The target is Penicillinase repressor, from Bacillota; the sequence shown may be a single domain of it.

Target sequence: MKKLNRLPEAELTVMRAVWRLEPPVPTGAIRARLEKERPWNLSALQTLLARLTERGFLSVGKEGRQNVYTPLVDEGEYLAFESAPFLEGRGLPGLVAALYDSRSVSREELAELRAFLDEAMGKEGDV

The starting minibinder is the first parent sequence: SEEERDYQAAEDAFSAIMRLLSESGVEYSPKLEELISKARGAIDGFEAGEVKFDKVMWNISTLLYAIADDVPEVEQDDANAIYDPFFEAIYQ

Computed backbone of the complex, before any changes:
């Protein structure tokens, strides 16, 4: 229901960590996931989590003394939102063609896409 | 030092915010004026050793979100261009 906004990179990075974890997700688990790649200041993380909650991307609860978070916007929803401007006017085939022509996708990736579409289209026969 | 880095990051962010607002030509609402004052006060308080940097982070991010949400002359990307370097500078 809520209109999505493009997240700042720091907040998107936090959401990606949350989406990889089983909700409800404690702050410490989020930090541990993020720190696989680089150190994270706890206070900065807590500020970002509070903003994501305020913006409607997370709900916050308690387990004992610690905050726990549950995504309200899943990764697929956010990906669809981020991708929408690139589909206006050209559609999905046009976007794929542009990525292929620019060498941003490989023939192997196109074959994987075709296999996915074949599987998905077969299942749609059950409408 | 970590404190000097944090203070400089906050000053840089606040200066960028004020420049963005000046270039937008927007007339400040009472809410925006209050948020500007709170962000400035938090930065000054941190320099004076009176408040923790958490308060600075909260007030700067609150101000940036209010600008992105309430100032139609400012695009989300313009606000994010200040937000991202600020938080990147302090993640260390």
């Amino acid at each position: 229901m809520k209109k999505l906004n493009r997240l700042p990179e720091a907040e998107l990075t936090v959401m990606r960590a949350v989406w990889r974890l089983e909700p409800p997700v404690p702050t410490g688990a989020i930090r541990a996931r993020l720190e696989k790649e680089r150190p994270w200041n706890l206070s900065a993380l807590q500020t970002l989590l509070a903003r994501l909650t305020e913006r409607g991307f997370l709900s916050v609860g308690k387990e004992g003394r610690q905050n726990v978070y549950t995504p309200l916007v899943d990764e697929g929803e956010y990906l669809a939102f981020e991708s929408a401007p690139f589909l206006e006017g050209r559609g999905l085939p046009g976007l794929v063609a542009a990525l292929y022509d620019s060498r941003s996708v490989s023939r192997e990736e196109l074959a994987e896409l075709r296999a996915f579409l074949d599987e998905a289209m077969g299942k749609e026969g059950d409408v | 030092s970590e404190e000097e880095r944090d203070y400089q990051a906050a000053e840089d962010a606040f200066s960028a915010i004020m420049r963005l607002l000046s270039e937008s030509g927007v007339e400040y609402s009472p809410k925006l004026e209050e948020l500007i004052s709170k962000a400035r006060g938090a930065i000054d308080g941190f320099e004076a050793g009176e408040v923790k940097f958490d308060k600075v982070m909260w007030n700067i991010s609150t101000l940036l979100y209010a600008i992105a949400d309430d100032v139609p002359e400012v695009e989300q990307d313009d606000a994010n261009a200040i937000y991202d370097p600020f938080f990147e500078a302090i993640y260390q």

Every structure and every verdict on binding below is computed from predicted models; nothing here was measured in a lab.

The short version for Y83R: likely far worse binding than the parent sequence. Y83 sits on the binder's helix 4, where it packs against the target's P8, E11 and L48 and hydrogen-bonds to E11. With R83 the model can't settle on a reliable placement, so there are no new contacts to read. A plausible reason is that a charged, flexible chain replaces an aromatic ring beside the greasy P8 and L48, and the nearby acid E11 doesn't make up for it. The parent sequence stays as it is.

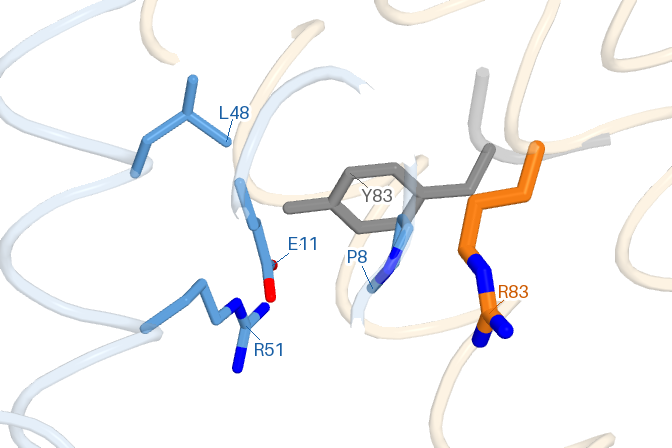
Binder mutation Y83R, with the old side chain in gray, the new one in orange and target residues P8, E11, L48 and R51 in blue. In every panel, a dashed line is a polar contact in that particular model; only those that persist from model to model count as bonds in the text.

The predicted effect of N80D on binding is favorable. Residue 80 is also on helix 4, one turn before Y83, and it packs on the target's P8 both before and after the mutation. What's new is next door: the binder's Q76 now hydrogen-bonds to the backbone of the target's R6. The swap also turns a neutral amide into an acid, and a negative charge probably suits a spot this close to the basic R6. The parent sequence now carries D80.

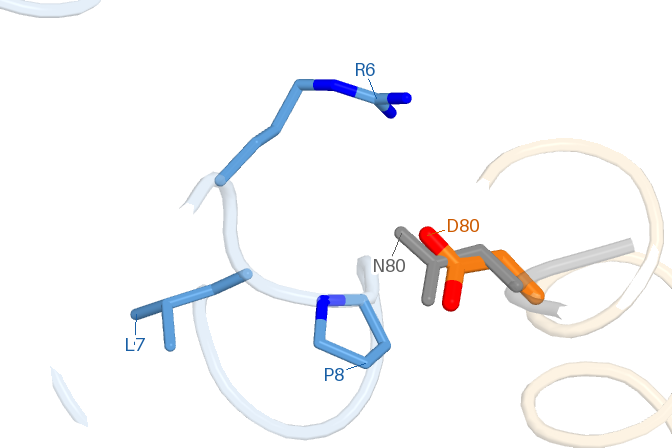
Binder mutation N80D near target residues R6, L7 and P8.

Introducing Y65F into the binder sharply decreases its predicted affinity for the target. Y65 is on helix 3, where it hydrogen-bonds to the target's E11 and packs on R51 and R55. F65 keeps the packing and even adds contact with P8 and E11, but it has no hydroxyl, so the hydrogen bond is gone. The likely lesson is that this polar group matters here, since the ring itself still fits. The parent sequence keeps Y65.

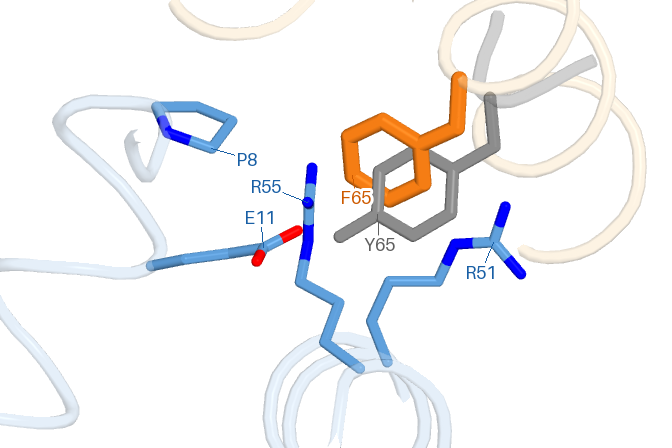
Binder mutation Y65F near target residues P8, E11, R51 and R55.

Assessed next is the pair D80W/D84H; the binder is predicted to underperform the parent sequence. Both residues are on helix 4. W80 still packs on the target's P8. D84 starts out packing on P8 and E9 and hydrogen-bonding to the backbone of E9 and A10; H84 hydrogen-bonds to E9 and packs on it, but loses P8 and A10. Q76 also lets go of R6's backbone, while Y65 picks up P8. Losing acids and backbone hydrogen bonds may explain the drop, but the pair can't tell you which mutation is to blame. Neither is kept.

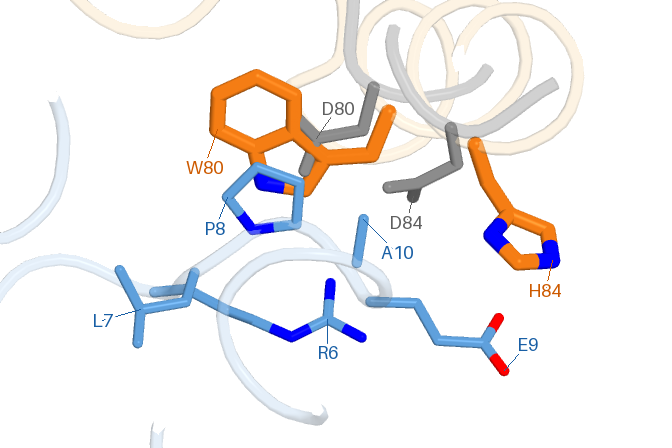
Binder mutations D80W and D84H near target residues R6, L7, P8, E9 and A10.

The short version for T62D: likely worse binding. T62 lies on helix 3 and hydrogen-bonds to the target's R51. D62 looks like an upgrade at first, because it forms a salt bridge with R51 and packs on it. But it also brings a negative charge close to the target's E54, and that repulsion may cost more than the salt bridge returns. So check every charge in the neighborhood, not just the one you hope to pair. T62 stays in the parent sequence.

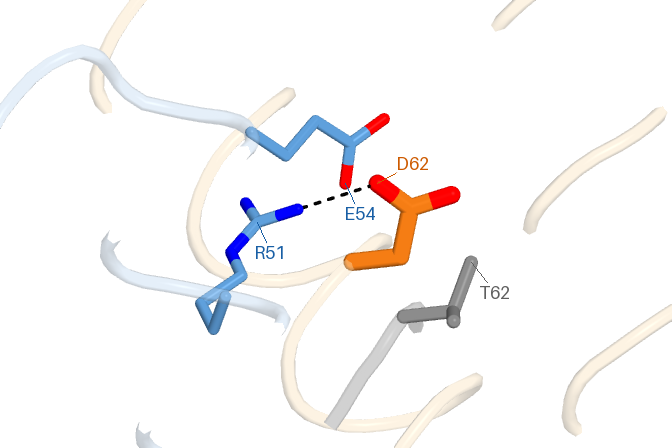
Binder mutation T62D near target residues R51 and E54.

The predicted effect of I90M on binding is neutral. I90 is near the end of helix 4 and only grazes the target's N41 and A44. M90 reaches A44 more firmly, yet the prediction hardly moves. Both side chains are hydrophobic and similar in bulk, so one probably does the job about as well as the other. The parent sequence keeps I90.

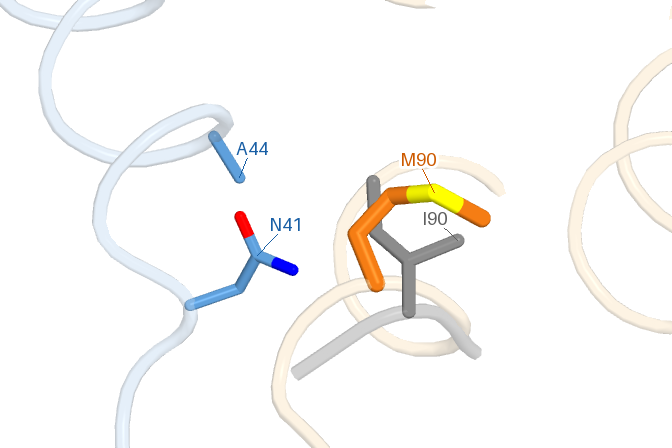
Binder mutation I90M near target residues N41 and A44.

Introducing M57L into the binder leaves its predicted affinity for the target about unchanged. M57, on helix 3, packs on the target's S43 and A44, and L57 packs on the same two residues. This is a conservative trade of one medium-sized hydrophobic chain for another, which probably explains why so little changes. M57 remains in the parent sequence.

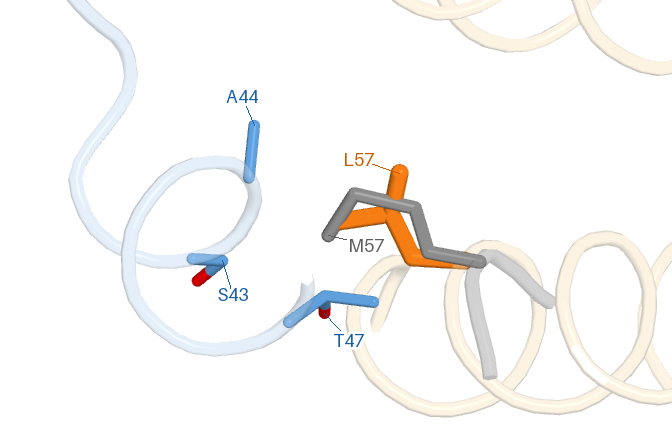
Binder mutation M57L near target residues S43, A44 and T47.

Assessed next is W58Y; the binder is predicted to underperform the parent sequence. W58 is the neighbor of M57 on helix 3. Its side chain packs on the target's A50 and R51, while its backbone hydrogen-bonds to R51. Y58 keeps the backbone hydrogen bond and the packing on R51, but loses A50. Tyrosine is smaller than tryptophan, so the likely cost is lost hydrophobic surface. W58 stays.

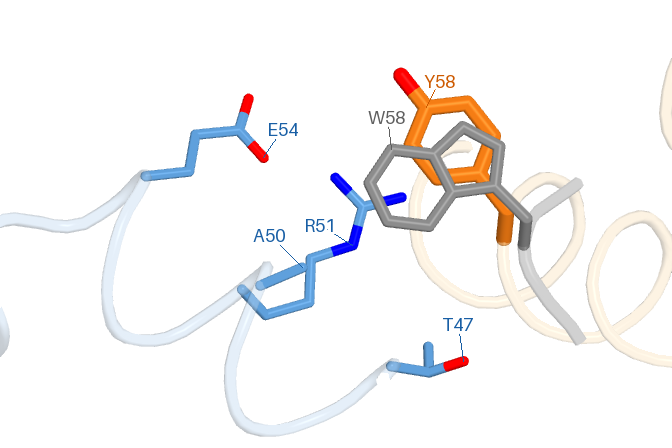
Binder mutation W58Y near target residues T47, A50, R51 and E54.

The short version for D80K: likely far worse binding. You've met this helix 4 position already: D80 packs on the target's P8, close to R6. For K80 the model gives no placement worth trusting, so its contacts can't be described. Charge offers a reasonable explanation, since lysine puts a positive group near the target's positive R6, where the parent sequence has a negative one. D80 is retained.

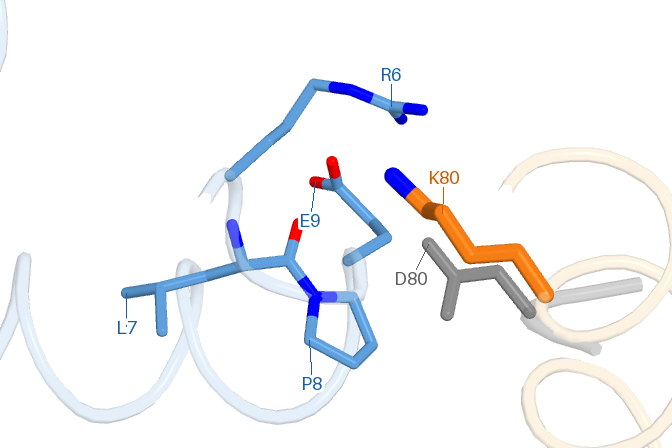
Binder mutation D80K, laid onto the earlier design's pose, near target residues R6, L7, P8 and E9.

The predicted effect of Y83F on binding is neutral. Y83 packs on the target's P8, E11 and L48 and hydrogen-bonds to E11. F83 loses that hydrogen bond, keeps the packing and adds contact with A10. It seems that the aromatic ring does most of the work here and the hydroxyl is optional. Compare position 65, where removing a hydroxyl that also bonds to E11 is predicted to be costly; the contacts alone don't explain that difference. The parent sequence keeps Y83.

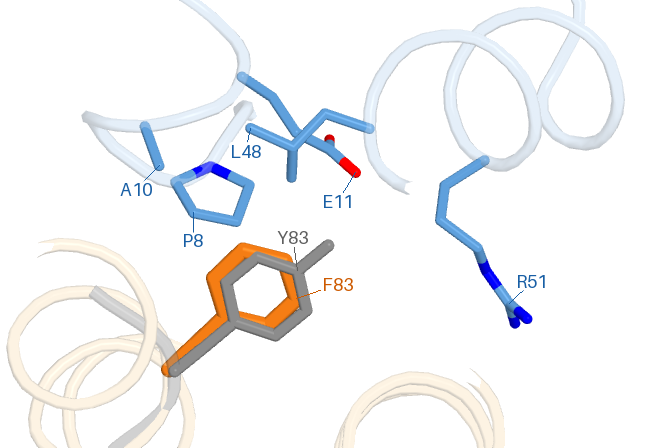
Binder mutation Y83F near target residues P8, A10, E11, L48 and R51.

Introducing Y91L into the binder increases its predicted affinity for the target. Y91 sits in the loop after helix 4 and packs on the target's R38, W40 and A44. L91 keeps only W40 by packing, but its backbone now pairs with the backbone of N41 in a hydrogen bond. Elsewhere, Y65 gains P8 and F87 loses A44. The new backbone bond may help, though the contacts don't fully account for the gain, as the side chain itself touches less. L91 joins D80 in the parent sequence.

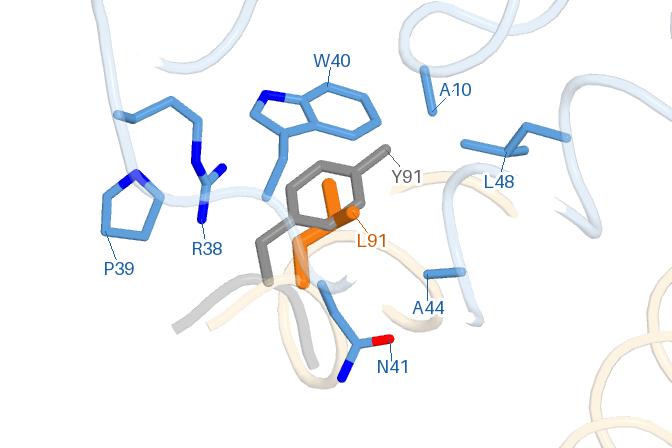
Binder mutation Y91L near target residues A10, R38, P39, W40, N41, A44 and L48.

Assessed next is the pair Q76R/D77S; the binder is predicted to fall far below the parent sequence. At the start of helix 4, Q76 packs on the target's R6 and hydrogen-bonds to its backbone, and D77 forms a salt bridge with R6. R76 instead sits near R55, positive against positive, and S77 has no lasting contact with the target. Adding a positive charge and removing a negative one both look unhelpful beside these arginines, but their separate costs aren't known. Both original residues stay.

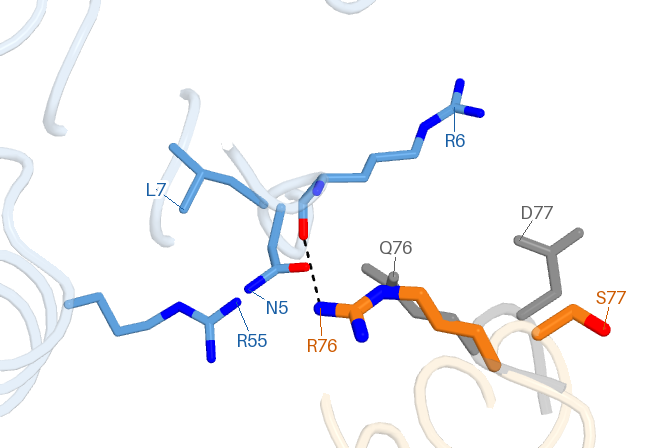
Binder mutations Q76R and D77S near target residues N5, R6, L7 and R55.

The short version for Q76W/D80Y: likely no change. Q76 gives up its hydrogen bond to R6's backbone, and W76 packs on the target's N5 and R6. D80 gives up a salt bridge with R6, and Y80 hydrogen-bonds to R6's backbone while packing on R6, L7 and P8. The new aromatic contacts may roughly pay for the polar ones that are lost. Because the mutations come together, one could be hiding the other's effect. The parent sequence stays put.

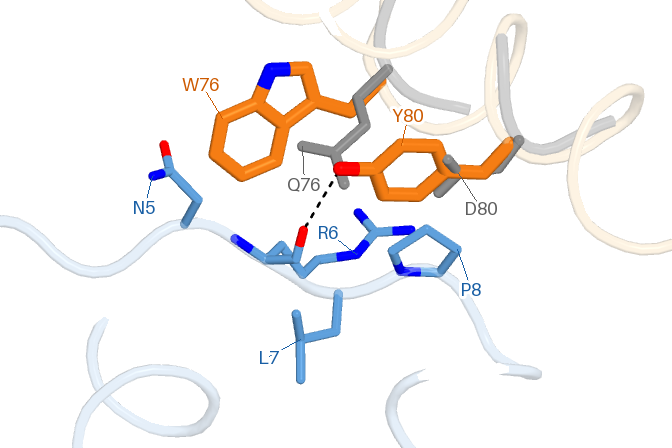
Binder mutations Q76W and D80Y near target residues N5, R6, L7 and P8.

The predicted effect of L91R on binding is detrimental. L91 packs on the target's W40, and its backbone hydrogen-bonds with that of N41. R91 keeps both of these and also packs on R38, so a simple tally of contacts would mislead you. The likely problem is charge, because R91 sets a positive group close to the positive R38. Y65 also loses its touch on P8. L91 stays in the parent sequence.

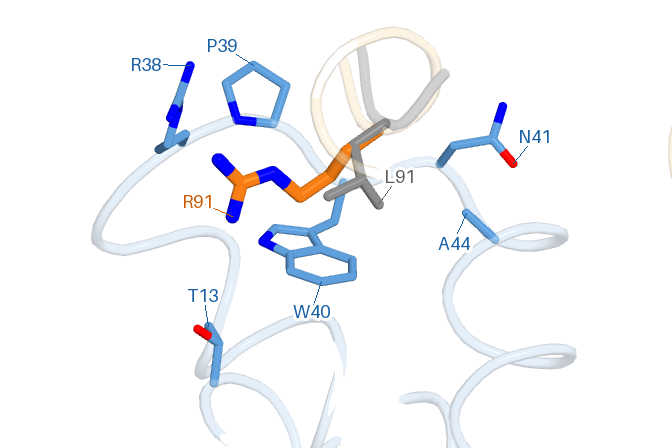
Binder mutation L91R near target residues T13, R38, P39, W40, N41 and A44.

Introducing Y83W into the binder sharply decreases its predicted affinity for the target. Y83 still packs on the target's P8, E11 and L48 and hydrogen-bonds to E11. With W83 the model again finds no dependable placement. Tryptophan is aromatic too, so aromaticity alone isn't enough; its larger size is the likely trouble. Y83 remains.

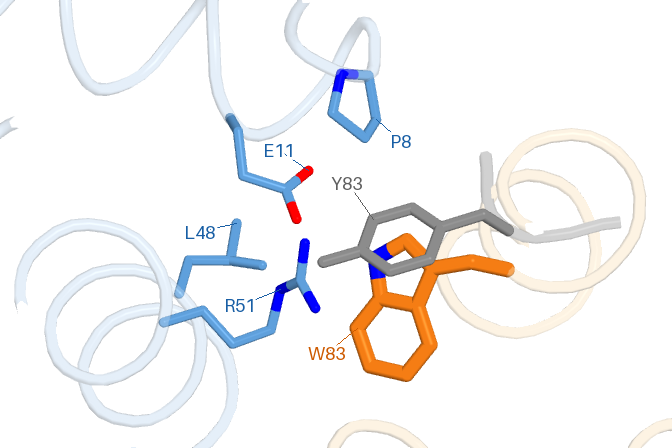
Binder mutation Y83W near target residues P8, E11, L48 and R51.

Assessed next is the pair T62D/Q76S; the binder is predicted to fall far below the parent sequence. D62 again trades a hydrogen bond to the target's R51 for a salt bridge, and again sits near the like-charged E54. Q76 loses its hold on R6, as the shorter S76 makes no lasting contact. The disruption spreads: W58's backbone bond to R51 and the salt bridges from D77 and D80 to R6 all disappear. T62D alone is also predicted to be harmful, though in an earlier parent sequence, so the share due to Q76S stays uncertain. Neither is kept.

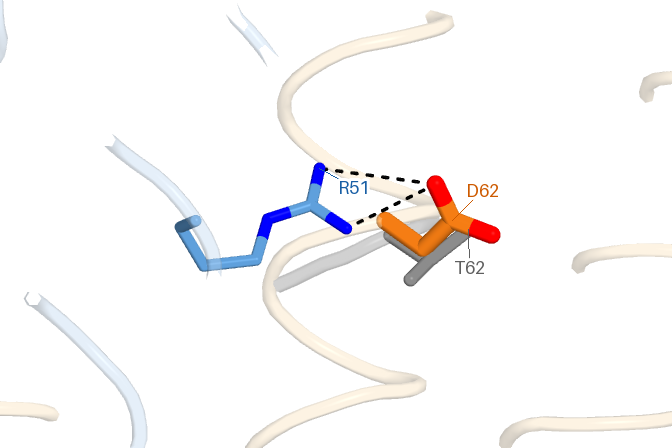
Binder mutation T62D, from the pair T62D/Q76S, near target residue R51.

The short version for S61T/P85E: likely better binding. On helix 3, S61 hydrogen-bonds to the target's R51, and T61 does the same. On helix 4, neither P85 nor E85 has a lasting contact with the target. The shifts are elsewhere: F87 gains A10 and A44 but loses T47, Y65 loses P8, and D80 loses its salt bridge with R6. These contacts don't clearly explain the gain, and the pair doesn't show which mutation brings it. Both enter the parent sequence.

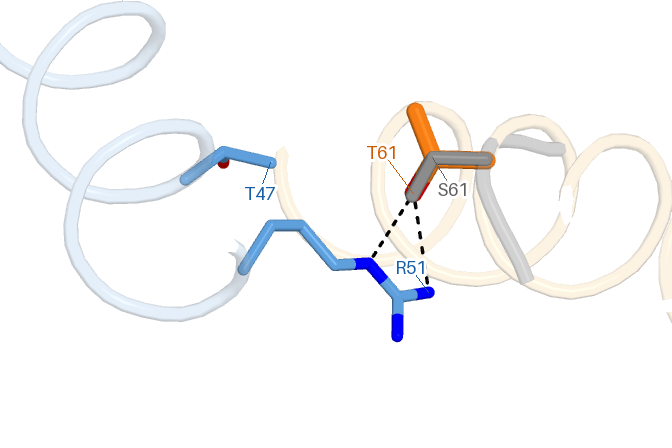
Binder mutation S61T, from the pair S61T/P85E, near target residues T47 and R51.

That makes the overall best design the starting sequence with N80D, Y91L, S61T and P85E, predicted to bind far better than the start: SEEERDYQAAEDAFSAIMRLLSESGVEYSPKLEELISKARGAIDGFEAGEVKFDKVMWNITTLLYAIADDVPEVEQDDADAIYDEFFEAILQ

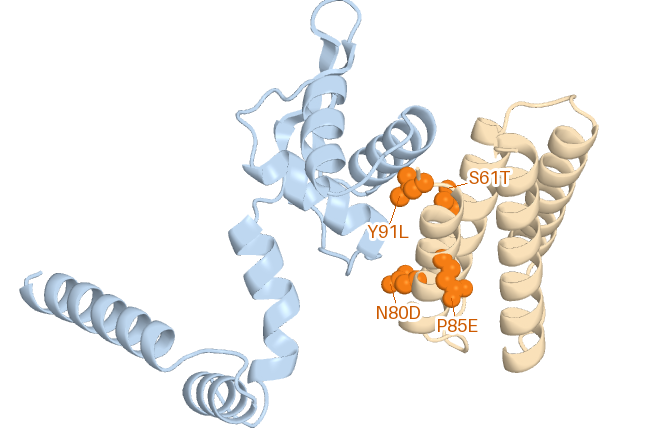
The whole modelled complex, with the target in pale blue, the binder in pale orange and the side chains that differ from the start as orange spheres.

So what does this target want from a binder? On helix 3, the predictions favor a tyrosine at 65, hydroxyl included, to reach E11 between R51 and R55. They favor a tryptophan at 58 to cover A50 and R51, a medium hydrophobic residue at 57 against S43 and A44, and small hydroxyl residues at 61 and 62 to bond with R51. An acid at 62 is best avoided, with E54 so close.

On helix 4, position 83 calls for a ring the size of tyrosine or phenylalanine against P8 and L48, not arginine or tryptophan. Near R6, an acid at 80 is favored over asparagine and lysine; tyrosine there is tolerated alongside Q76W. Keeping Q76 and D77 looks sensible, although changes at those positions were only seen in pairs. The same doubt applies to D84, which holds the backbone of E9 and A10. Position 90 accepts either isoleucine or methionine.

In the loop that follows, leucine at 91 is favored beside W40, and a positive charge near R38 is not. The broader habit to take away is to match charge to the whole neighborhood, fill greasy spots without overfilling them, and remember that more contacts don't always mean a better prediction.